How an Antibody Fv Meets Limonene-1,2-Epoxide Hydrolase, One Trial at a Time

Target, limonene-1,2-epoxide hydrolase from Mycobacteriaceae: MSTDPRQVVQSFLAACEAEDFGAIPEHLDPDLIYHNVGMPEIHGRDGAVRFLRILFGRPGTHFEVRTHRMAVDGNVVLTERTDVSIIGPFRFQFWVCGVFEVEDGRITLWRDYFDFFDITKSVLRAVLGAAIPALRPRLPLEGARP
Starting binder, an antibody Fv with heavy chain (H) and light chain (L): VH: EVQLQESGAELMKPGASVKISCKATGYSITELDIEWIKQRPGHSLEWIGEIDPDTGRTYYNEKVKGKVTFTADASSNTAYMQLSSLTSEDSAVYYCARLFFGISYWGQGTTLTVSS VL: DIELTQSPATLSVTPGDSVSLSCRASQSISKALHWYQQKSHESPRLLIKYAKTLVSGIPSRFSGSGSGTDFTLSINSVETEDFGVYFCQQSIMEPPTFGGGTKLDIK

Here is the predicted structure of the unmutated complex.
Amino acid sequence: MSTDPRQVVQSFLAACEAEDFGAIPEHLDPDLIYHNVGMPEIHGRDGAVRFLRILFGRPGTHFEVRTHRMAVDGNVVLTERTDVSIIGPFRFQFWVCGVFEVEDGRITLWRDYFDFFDITKSVLRAVLGAAIPALRPRLPLEGARP
Amino acid sequence: EVQLQESGAELMKPGASVKISCKATGYSITELDIEWIKQRPGHSLEWIGEIDPDTGRTYYNEKVKGKVTFTADASSNTAYMQLSSLTSEDSAVYYCARLFFGISYWGQGTTLTVSS
Amino acid sequence: DIELTQSPATLSVTPGDSVSLSCRASQSISKALHWYQQKSHESPRLLIKYAKTLVSGIPSRFSGSGSGTDFTLSINSVETEDFGVYFCQQSIMEPPTFGGGTKLDIK
Repeated sequence: MSTDPRQVVQSFLAACEAEDFGAIPEHLDPDLIYHNVGMPEIHGRDGAVRFLRILFGRPGTHFEVRTHRMAVDGNVVLTERTDVSIIGPFRFQFWVCGVFEVEDGRITLWRDYFDFFDITKSVLRAVLGAAIPALRPRLPLEGARP
Repeated sequence: EVQLQESGAELMKPGASVKISCKATGYSITELDIEWIKQRPGHSLEWIGEIDPDTGRTYYNEKVKGKVTFTADASSNTAYMQLSSLTSEDSAVYYCARLFFGISYWGQGTTLTVSS
Repeated sequence: DIELTQSPATLSVTPGDSVSLSCRASQSISKALHWYQQKSHESPRLLIKYAKTLVSGIPSRFSGSGSGTDFTLSINSVETEDFGVYFCQQSIMEPPTFGGGTKLDIK
């Protein structure tokens, strides 16, 4: 496990995309603060992992991320990303700026800032896509990941 | 079925500008980002950048520093890439594509030839 | 930028041979590595996503393996339709980058 903050964050996001719930907790500090701004903070690794399992740890769920930019200042990693959470027929796409703090090779803070307008459109697209199948992108292999 | 249809081959002189189109069918272009990919003859693929057609938000490869401009028109379900100040180095096949988030769709490619 | 180095550059084989193509990343990309096939005068075609997941409609003779920096595309019993150029591509960090390609030629 790398102690380089950049590598820790990259490996964590990749573990989330892989839906590797064995690897995900290895990147997280037991006292992690996980914060989606606009919602209450989740304190502790166990609570954060439970939230992530709801999002993409169940059959028919997936997580994908595109990291556009990443900058490091000491133990702080700043990211600009597009995240996609897929839950059954629903797709939620978010443009996100995230702050990570890393200590001893583990993430101690994960705080995501969202474009509120982008979130609203994402919810509307997900609802319309489920109701109007012609608007949904076609997945080549639904559920192909383990 | 999702399909990406690009505009036809272009023969241009150095210093000119060209605009390549990418029309989507089978889905709304506002649902997915459109990627642009360059391939010179005998070379690998090079990512030029992407546009979110709904918001107009763009990301460019630093290597194309002001050479390229992306736009999109949701009403015609079409994305565009404009290349300016053409040189022979711009001669390539250009693809529009949708590559990420576990899917891959490619246009048929637009061949651009720049010669004096 | 994350560099992907493919080897060999060219591989000449007889139909029926089994082959392996290598892709190495300049830094860890976890499993965010994808494999494409490009035949002459065609658009690239995705074969393998996320290092080892076979795309629907791709023959089972194709398989992928690896994680981190070292990745392999394997073709069990090459068929005449498999000749072309193979590219790897990483998606962990913008700009997404492609390897230089491995050309699979008939011997």

The target is an enzyme that adds water to limonene epoxide. The starting antibody sat on a face built from strands, helices and loops, with charged and greasy patches side by side. Target Arg66 lay near the middle, facing three binder acids: H:Glu35, H:Glu50 and L:Glu94. Nearby, H:Asp54 paired with target Lys121 and Arg125, H:Tyr59 met His68, Glu80 and Trp95, and H:Phe101 covered Glu64, Val65, Thr82 and Val84. On the light chain, L:Tyr50 lay against Glu17 and L:Met93 against Thr67, Arg69 and Met70.

Binder residues carry the prefix H: or L:, and residues without one belong to the target. Numbering runs sequentially along each chain, not by an antibody scheme. The structures and the binding outcomes alike were computed, and none has been measured. Each trial was compared with the parent sequence, meaning the best design up to that point.

Trial 1. Bottom line on L:Ser91→Asn: much improved binding, by prediction. The mutant became the new parent sequence. Position 91 is in CDR-L3, where serine only grazed Val65. Asparagine formed a hydrogen bond with Arg66, probably because its longer polar side chain could reach that far. Next door, L:Ile92 gained packing on Val65 and a backbone-to-backbone hydrogen bond with Thr67, while L:Met93 lost its contact with Arg69.

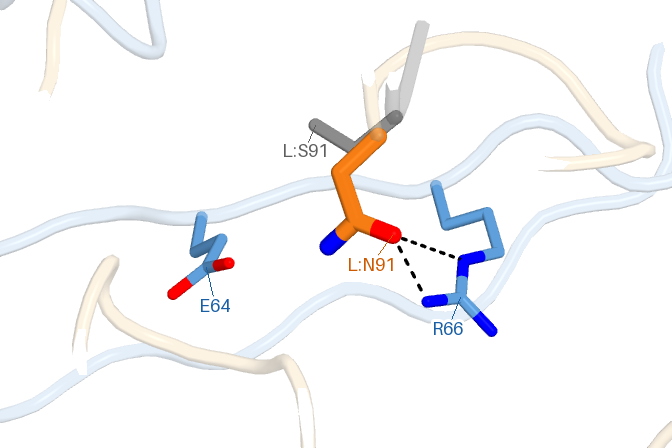
Close-up of L:Ser91→Asn with target residues Glu64 and Arg66; the old side chain is gray, the new one orange and the target's residues blue. These views use one predicted model apiece and draw its polar contacts as dashes; the text counts only contacts that most of the models share.

Trial 2. Relative to the parent sequence, H:Tyr27→Ser + H:Tyr59→Leu + H:Ile103→Val + L:Val55→Ser was predicted to strongly disfavor complex formation with the target. The parent sequence stayed. H:Tyr59, in CDR-H2, had packed on His68 and Glu80 and hydrogen-bonded to Glu80 and Trp95. L:Val55 had rested on Gly143, while H:Tyr27 and H:Ile103 made only light contacts. The model found no reliable placement for the mutant, so its new contacts are unknown. Leucine cannot make tyrosine's side-chain hydrogen bonds, which may have contributed, but the four mutations were not separated.

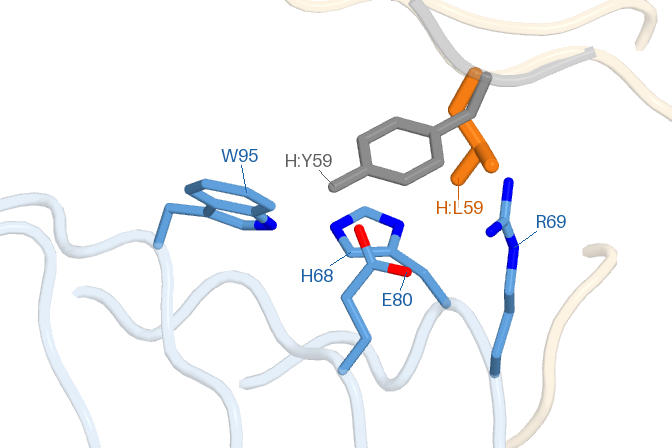
Close-up of H:Tyr59→Leu, laid onto the earlier design's pose, with target residues His68, Arg69, Glu80 and Trp95.

Trial 3. As a variant of the parent sequence, H:Tyr59→Ser + H:Leu99→Ile + H:Phe101→Tyr + L:Tyr50→Pro was a weaker predicted binder of the target. It was not carried forward. Serine at H:59 merely brushed His68, and proline at L:50 mostly lost tyrosine's packing on Glu17. H:Tyr101 kept its backbone hydrogen bond to Glu64 and added one to Gln93, while position 99 touched Arg66 lightly either way. The likeliest cost was lost side-chain surface at H:59 and L:50, though the trial cannot divide the blame.

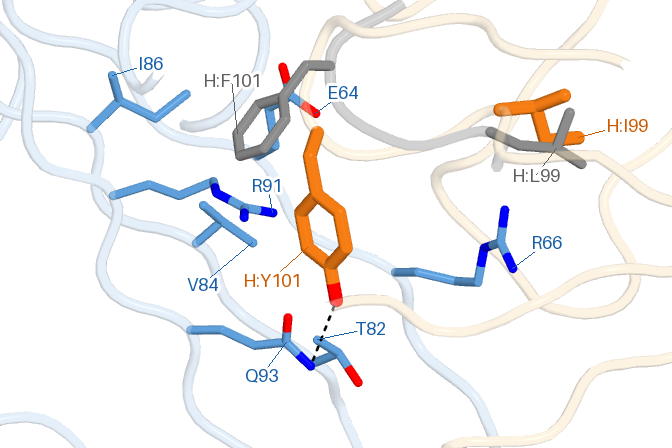
Close-up of H:Phe101→Tyr and H:Leu99→Ile with target residues Glu64, Arg66, Thr82, Val84, Ile86, Arg91 and Gln93.

Trial 4. If H:Ile29→Leu is applied to the binder, predicted binding will go down. The parent sequence stayed. This CDR-H1 residue had no steady contact with the target before or after the change. Elsewhere, H:Asp33 lost a hydrogen bond to Gln93, while H:Tyr105 gained packing on Leu139 and L:Lys49 gained a hydrogen bond to the backbone of Glu142. These mixed shifts do not clearly explain the result.

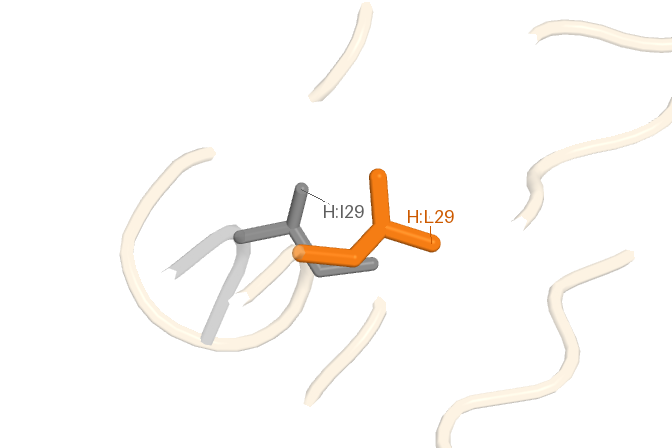
Close-up of H:Ile29→Leu, with no target residue close enough to be drawn.

Trial 5. Bottom line on L:Lys49→Glu + L:Tyr50→Ile: predicted binding about unaffected. The parent sequence was kept. Isoleucine at L:50, in CDR-L2, still packed on Glu17 and also reached Ala18, which suggests that a bulky nonpolar side chain can stand in for tyrosine here. At framework position 49, lysine's light touch on Glu142 gave way to equally light contacts with Gly143 and Ala144. The binder also shifted on the target: L:Asn91 exchanged its side-chain hydrogen bond to Arg66 for a backbone one, and L:Lys31 gained a salt bridge with Asp20.

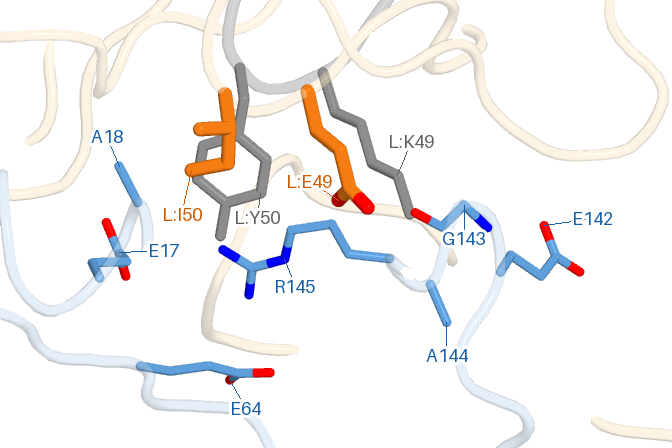
Close-up of L:Tyr50→Ile and L:Lys49→Glu with target residues Glu17, Ala18, Glu64, Glu142, Gly143, Ala144 and Arg145.

Trial 6. Relative to the parent sequence, H:Leu99→Glu + L:Ser56→Gln was predicted to strongly disfavor complex formation with the target. Neither mutation was carried forward. In the parent sequence, H:Leu99 of CDR-H3 lightly touched Arg66, and L:Ser56 of CDR-L2 lightly touched Gly143. Opposite charge might have been expected to draw a glutamate toward Arg66, but no dependable pose emerged to show where it went. The contacts therefore leave the loss unexplained.

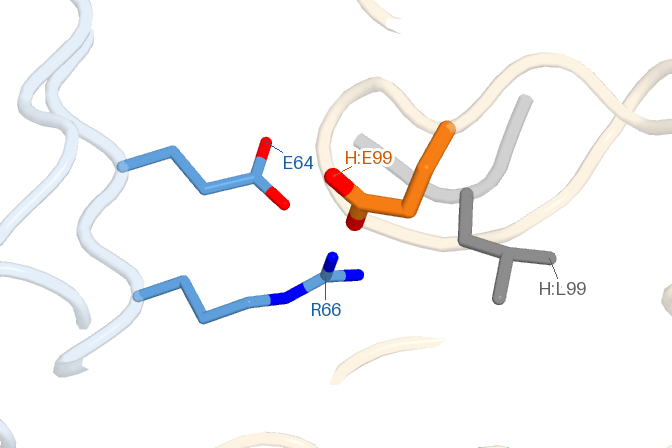
Close-up of H:Leu99→Glu, laid onto the earlier design's pose, with target residues Glu64 and Arg66.

Trial 7. As a variant of the parent sequence, H:Thr30→Ala + H:Tyr59→His + H:Tyr105→Asn + L:Gln27→Leu was a much weaker predicted binder of the target. The parent sequence stayed. Histidine at H:59 kept packing on His68 and a hydrogen bond to Glu80, but lost the hydrogen bond to Trp95. H:Asn105 gave up tyrosine's packing on Pro140 and Arg145, and L:Leu27 gave up glutamine's hydrogen bond to Gln10. H:Thr30 had only skimmed Arg125. The pose moved as well, and the combined loss of polar and packing contacts fits the outcome without singling out one mutation.

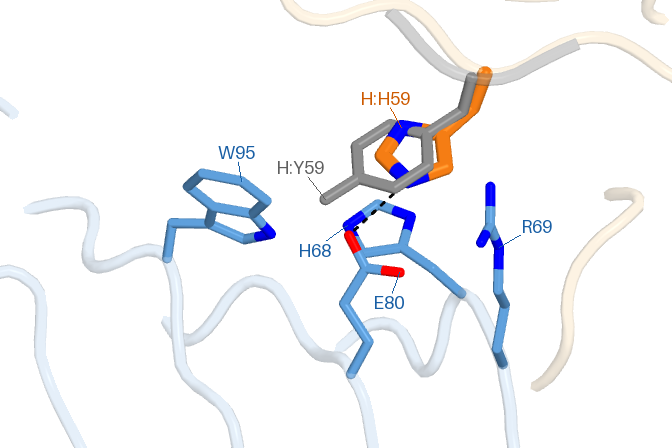
Close-up of H:Tyr59→His with target residues His68, Arg69, Glu80 and Trp95.

Trial 8. If L:Asn91→Arg is applied to the binder, predicted binding will go down. Asparagine was retained. Its hydrogen bond to Arg66 disappeared, and the new arginine ended up near that same residue. Two positive charges close together repel, a likely reason for the loss. H:Phe100 also gave up its packing on Arg66 and Thr82, while H:Leu32 gained contact with Arg91.

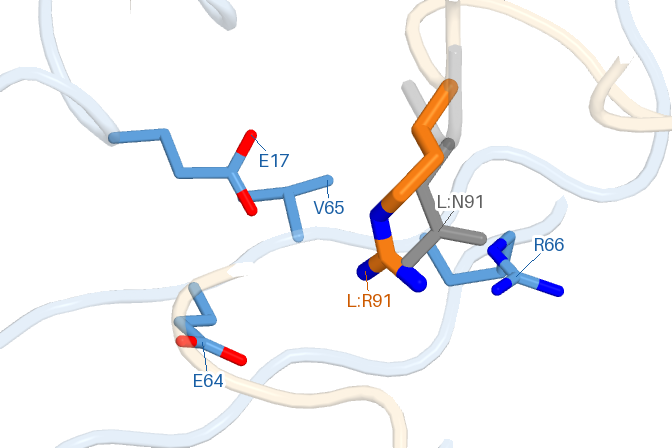
Close-up of L:Asn91→Arg with target residues Glu17, Glu64, Val65 and Arg66.

Trial 9. Bottom line on H:Thr30→Tyr + H:Gly102→Lys: improved binding, by prediction. Both mutations entered the new parent sequence. In CDR-H1, threonine's light touch on Arg125 became tyrosine packing on Pro137. In CDR-H3, glycine had scarcely met Glu64. Lysine formed a salt bridge with Glu19, side-chain hydrogen bonds to the backbones of Glu17 and Phe63, and packing on His62, Glu64 and Ile86. A long, positive side chain plausibly suits this acidic patch, but the two mutations were not tested apart. The pose also shifted, adding salt bridges from H:Arg98 to Glu64 and from L:Lys31 to Asp20.

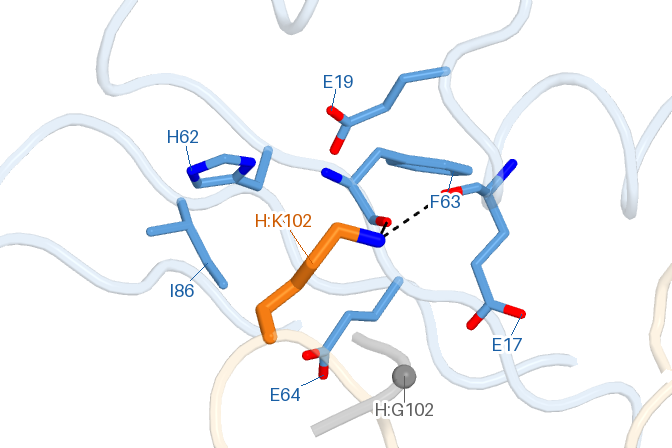
Close-up of H:Gly102→Lys, with the old binder laid onto the new pose, and target residues Glu17, Glu19, His62, Phe63, Glu64 and Ile86.

Trial 10. Relative to the parent sequence, H:Glu50→Trp + H:Lys102→Tyr was predicted to strongly disfavor complex formation with the target. Both original residues stayed. H:Glu50, in CDR-H2, had formed a salt bridge with Arg66, and H:Lys102 had formed one with Glu19. Tryptophan and tyrosine carry no charge to replace either, a probable reason for the drop. With no trustworthy pose for the mutant, neither substitution can be blamed separately.

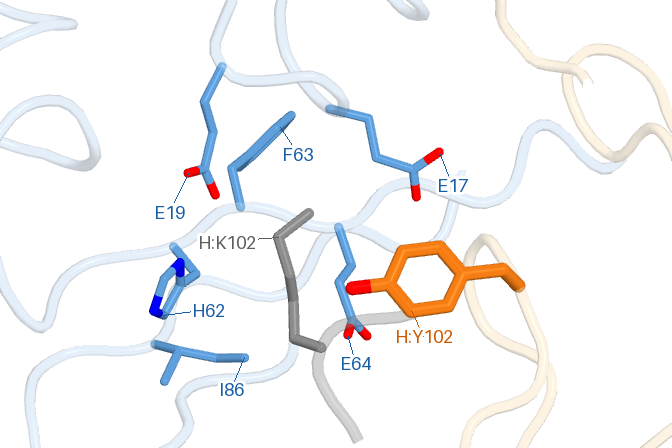
Close-up of H:Lys102→Tyr, laid onto the earlier design's pose, with target residues Glu17, Glu19, His62, Phe63, Glu64 and Ile86.

Trial 11. As a variant of the parent sequence, H:Pro53→Thr + H:Lys102→Arg + L:Gln27→Lys + L:Glu94→Ser was a much weaker predicted binder of the target. None of the four was kept. L:Glu94, in CDR-L3, had packed on and hydrogen-bonded to His68, with a backbone-to-backbone hydrogen bond to Thr67. H:Pro53 and L:Gln27 had no steady contacts. Serine is shorter and uncharged, so its loss of reach may have mattered. H:Arg102 kept lysine's positive charge, yet the model gave no firm pose from which to judge it.

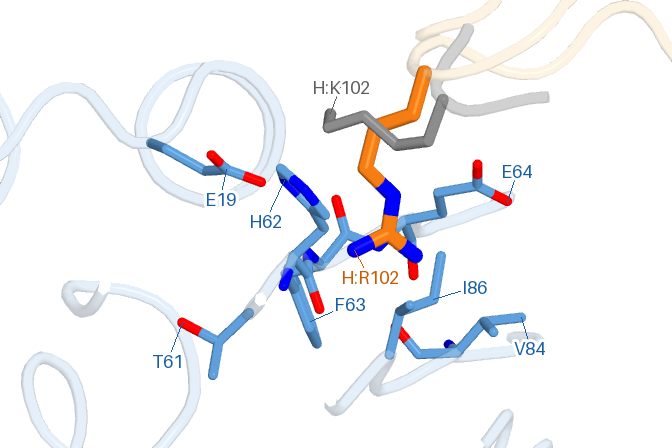
Close-up of H:Lys102→Arg, laid onto the earlier design's pose, with target residues Glu19, Thr61, His62, Phe63, Glu64, Val84 and Ile86.

Trial 12. If H:Ser28→Pro + H:Glu31→Asp + H:Lys102→Gly + L:Pro96→Leu is applied to the binder, predicted binding will go down. The parent sequence stayed. Glycine at H:102 has no side chain to replace lysine's contacts, and only a faint touch on Glu64 remained; this is the clearest candidate for the loss. L:Leu96 did gain packing on Arg66, and H:Asp31 gained a backbone hydrogen bond to Arg91. H:Ser28 lost a slight contact with Arg136. The pose shifted too, breaking the salt bridge between H:Arg98 and Glu64.

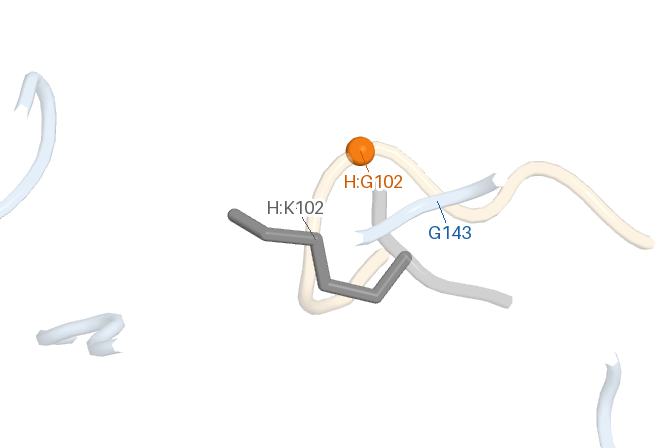
Close-up of H:Lys102→Gly, with the old binder laid onto the new pose, and target residue Gly143.

Trial 13. Bottom line on H:Ser28→Thr + H:Asp52→Tyr + H:Asp54→Glu + H:Phe100→Met: improved binding, by prediction. All four mutations were carried forward. In CDR-H2, H:Asp52 had only skimmed Gln93, whereas tyrosine packed on His68, Thr82 and Gln93. Its larger aromatic surface is a reasonable source of the gain, though not an isolated one. H:Glu54 preserved the salt bridge with Arg125, and H:Met100 still packed on Glu64 and Val65 but no longer on Arg66. H:Thr28 touched Pro137 lightly. As the pose shifted, H:Arg57 gained a hydrogen bond to Thr82.

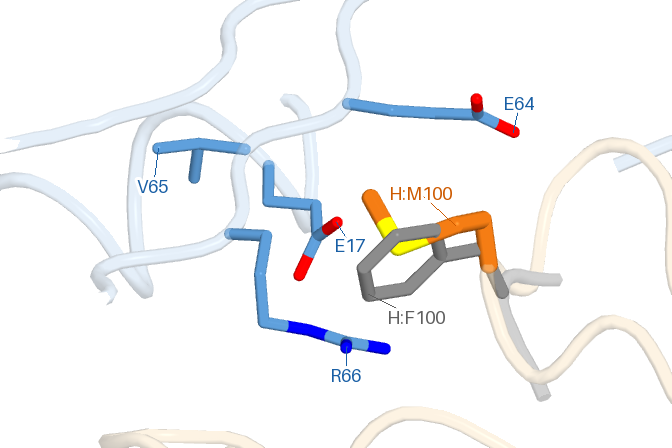
Close-up of H:Phe100→Met with target residues Glu17, Glu64, Val65 and Arg66.

Trial 14. Relative to the parent sequence, H:Tyr27→Val + H:Met100→Lys + L:Ser56→Glu + L:Pro96→Trp was predicted to disfavor complex formation with the target. The parent sequence stayed. H:Lys100 kept packing on Glu64 but lost Val65, perhaps because a charged side chain suits that nonpolar neighbor poorly. L:Trp96 gained packing on Arg66, H:Val27 lost a faint touch on Arg138, and position L:56 made no steady contact either way. The pose shifted, and H:Lys102 lost its hydrogen bond to the backbone of Phe63.

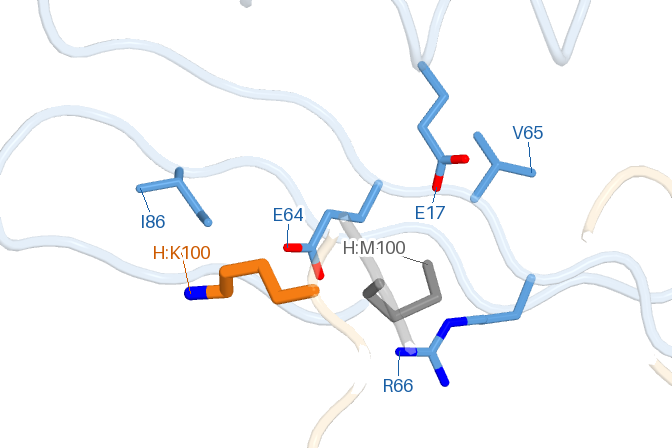
Close-up of H:Met100→Lys with target residues Glu17, Glu64, Val65, Arg66 and Ile86.

Trial 15. As a variant of the parent sequence, H:Tyr59→Ser + L:Asn91→Leu was a much weaker predicted binder of the target. Tyrosine and asparagine stayed. H:Ser59 retained none of tyrosine's steady contacts with His68, Glu80 and Trp95. L:Asn91, by now hydrogen-bonded to Glu17, gave way to a leucine that only grazed Arg66. Small serine and nonpolar leucine could not replace those interactions, a plausible joint cause. In the shifted pose, H:Met100 also lost its packing on Glu64 and Val65.

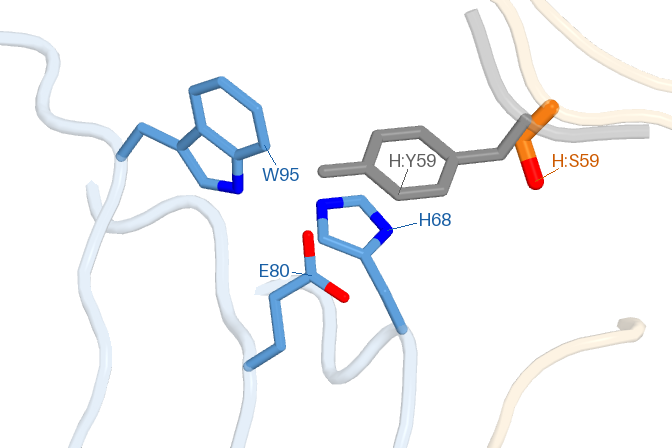
Close-up of H:Tyr59→Ser with target residues His68, Glu80 and Trp95.

Trial 16. If H:Ile29→Leu + H:Leu32→Met is applied to the binder, predicted binding will stay about flat. The parent sequence was kept. Both CDR-H1 positions lacked steady target contacts before and after, and each swap exchanged one nonpolar side chain for another, which fits the small effect. H:Ile29→Leu had looked harmful in trial 4, on an earlier parent sequence, so its effect may depend on the surrounding design.

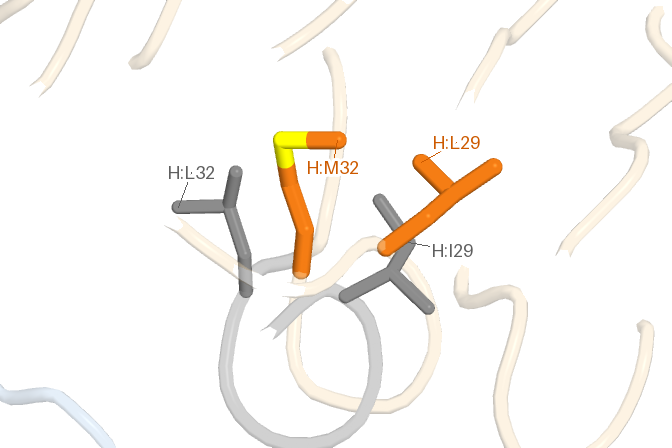
Close-up of H:Leu32→Met and H:Ile29→Leu, with no target residue close enough to be drawn.

Trial 17. Bottom line on L:Ala32→Leu: predicted binding about unaffected. The parent sequence stayed. In CDR-L1, alanine had brushed Ala14, while the larger leucine packed on Ala14 and Glu17. L:Gln27 also gained a hydrogen bond to Gln10, but L:Ser30 lost its packing on Ser11. Gains and losses may have roughly cancelled.

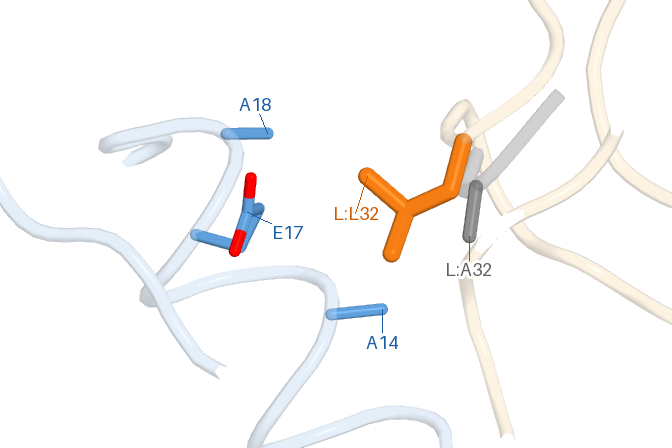
Close-up of L:Ala32→Leu with target residues Ala14, Glu17 and Ala18.

The best design overall was the one from trial 13, predicted to bind far better than the starting antibody. It combines L:Ser91→Asn, H:Thr30→Tyr, H:Gly102→Lys, H:Ser28→Thr, H:Asp52→Tyr, H:Asp54→Glu and H:Phe100→Met.

Final binder: VH: EVQLQESGAELMKPGASVKISCKATGYTIYELDIEWIKQRPGHSLEWIGEIYPETGRTYYNEKVKGKVTFTADASSNTAYMQLSSLTSEDSAVYYCARLMFKISYWGQGTTLTVSS VL: DIELTQSPATLSVTPGDSVSLSCRASQSISKALHWYQQKSHESPRLLIKYAKTLVSGIPSRFSGSGSGTDFTLSINSVETEDFGVYFCQQNIMEPPTFGGGTKLDIK

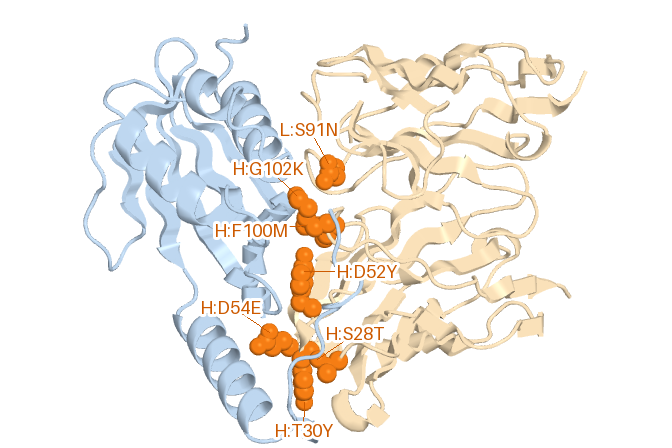
The whole final complex, with the target pale blue, the binder pale orange and the side chains that differ from the start shown as orange spheres.

What does this target want from a binder? The predictions favor acids around Arg66, supplied by H:Glu35, H:Glu50 and L:Glu94, and another acid at H:54 facing Arg125. Replacing H:Glu50 or L:Glu94 coincided with large predicted losses, but always alongside other mutations.

At L:91 they favor a polar, uncharged side chain. Asparagine beat serine in a clean comparison, and arginine, also tested alone, did worse beside Arg66. Leucine fared badly too, though paired with a change at H:59.

At H:59 the case for tyrosine is consistent but not isolated: leucine, serine and histidine all appeared in losing combinations. At H:102, lysine suits the acidic patch around Glu19, and tyrosine, arginine and glycine all came with losses, again in combinations. Tyrosine at H:52 and H:30 arrived with gains and added packing, but neither was tested alone.

At H:100, a nonpolar side chain such as methionine or phenylalanine looks preferable to lysine. L:50 accepts tyrosine or, together with a change at L:49, isoleucine; proline there came with a loss. L:32 tolerates either alanine or leucine. The things to avoid are added positive charge beside Arg66, small replacements at H:59, and the loss of lysine at H:102. Extra contacts alone are no guarantee, since several variants gained some without any predicted benefit.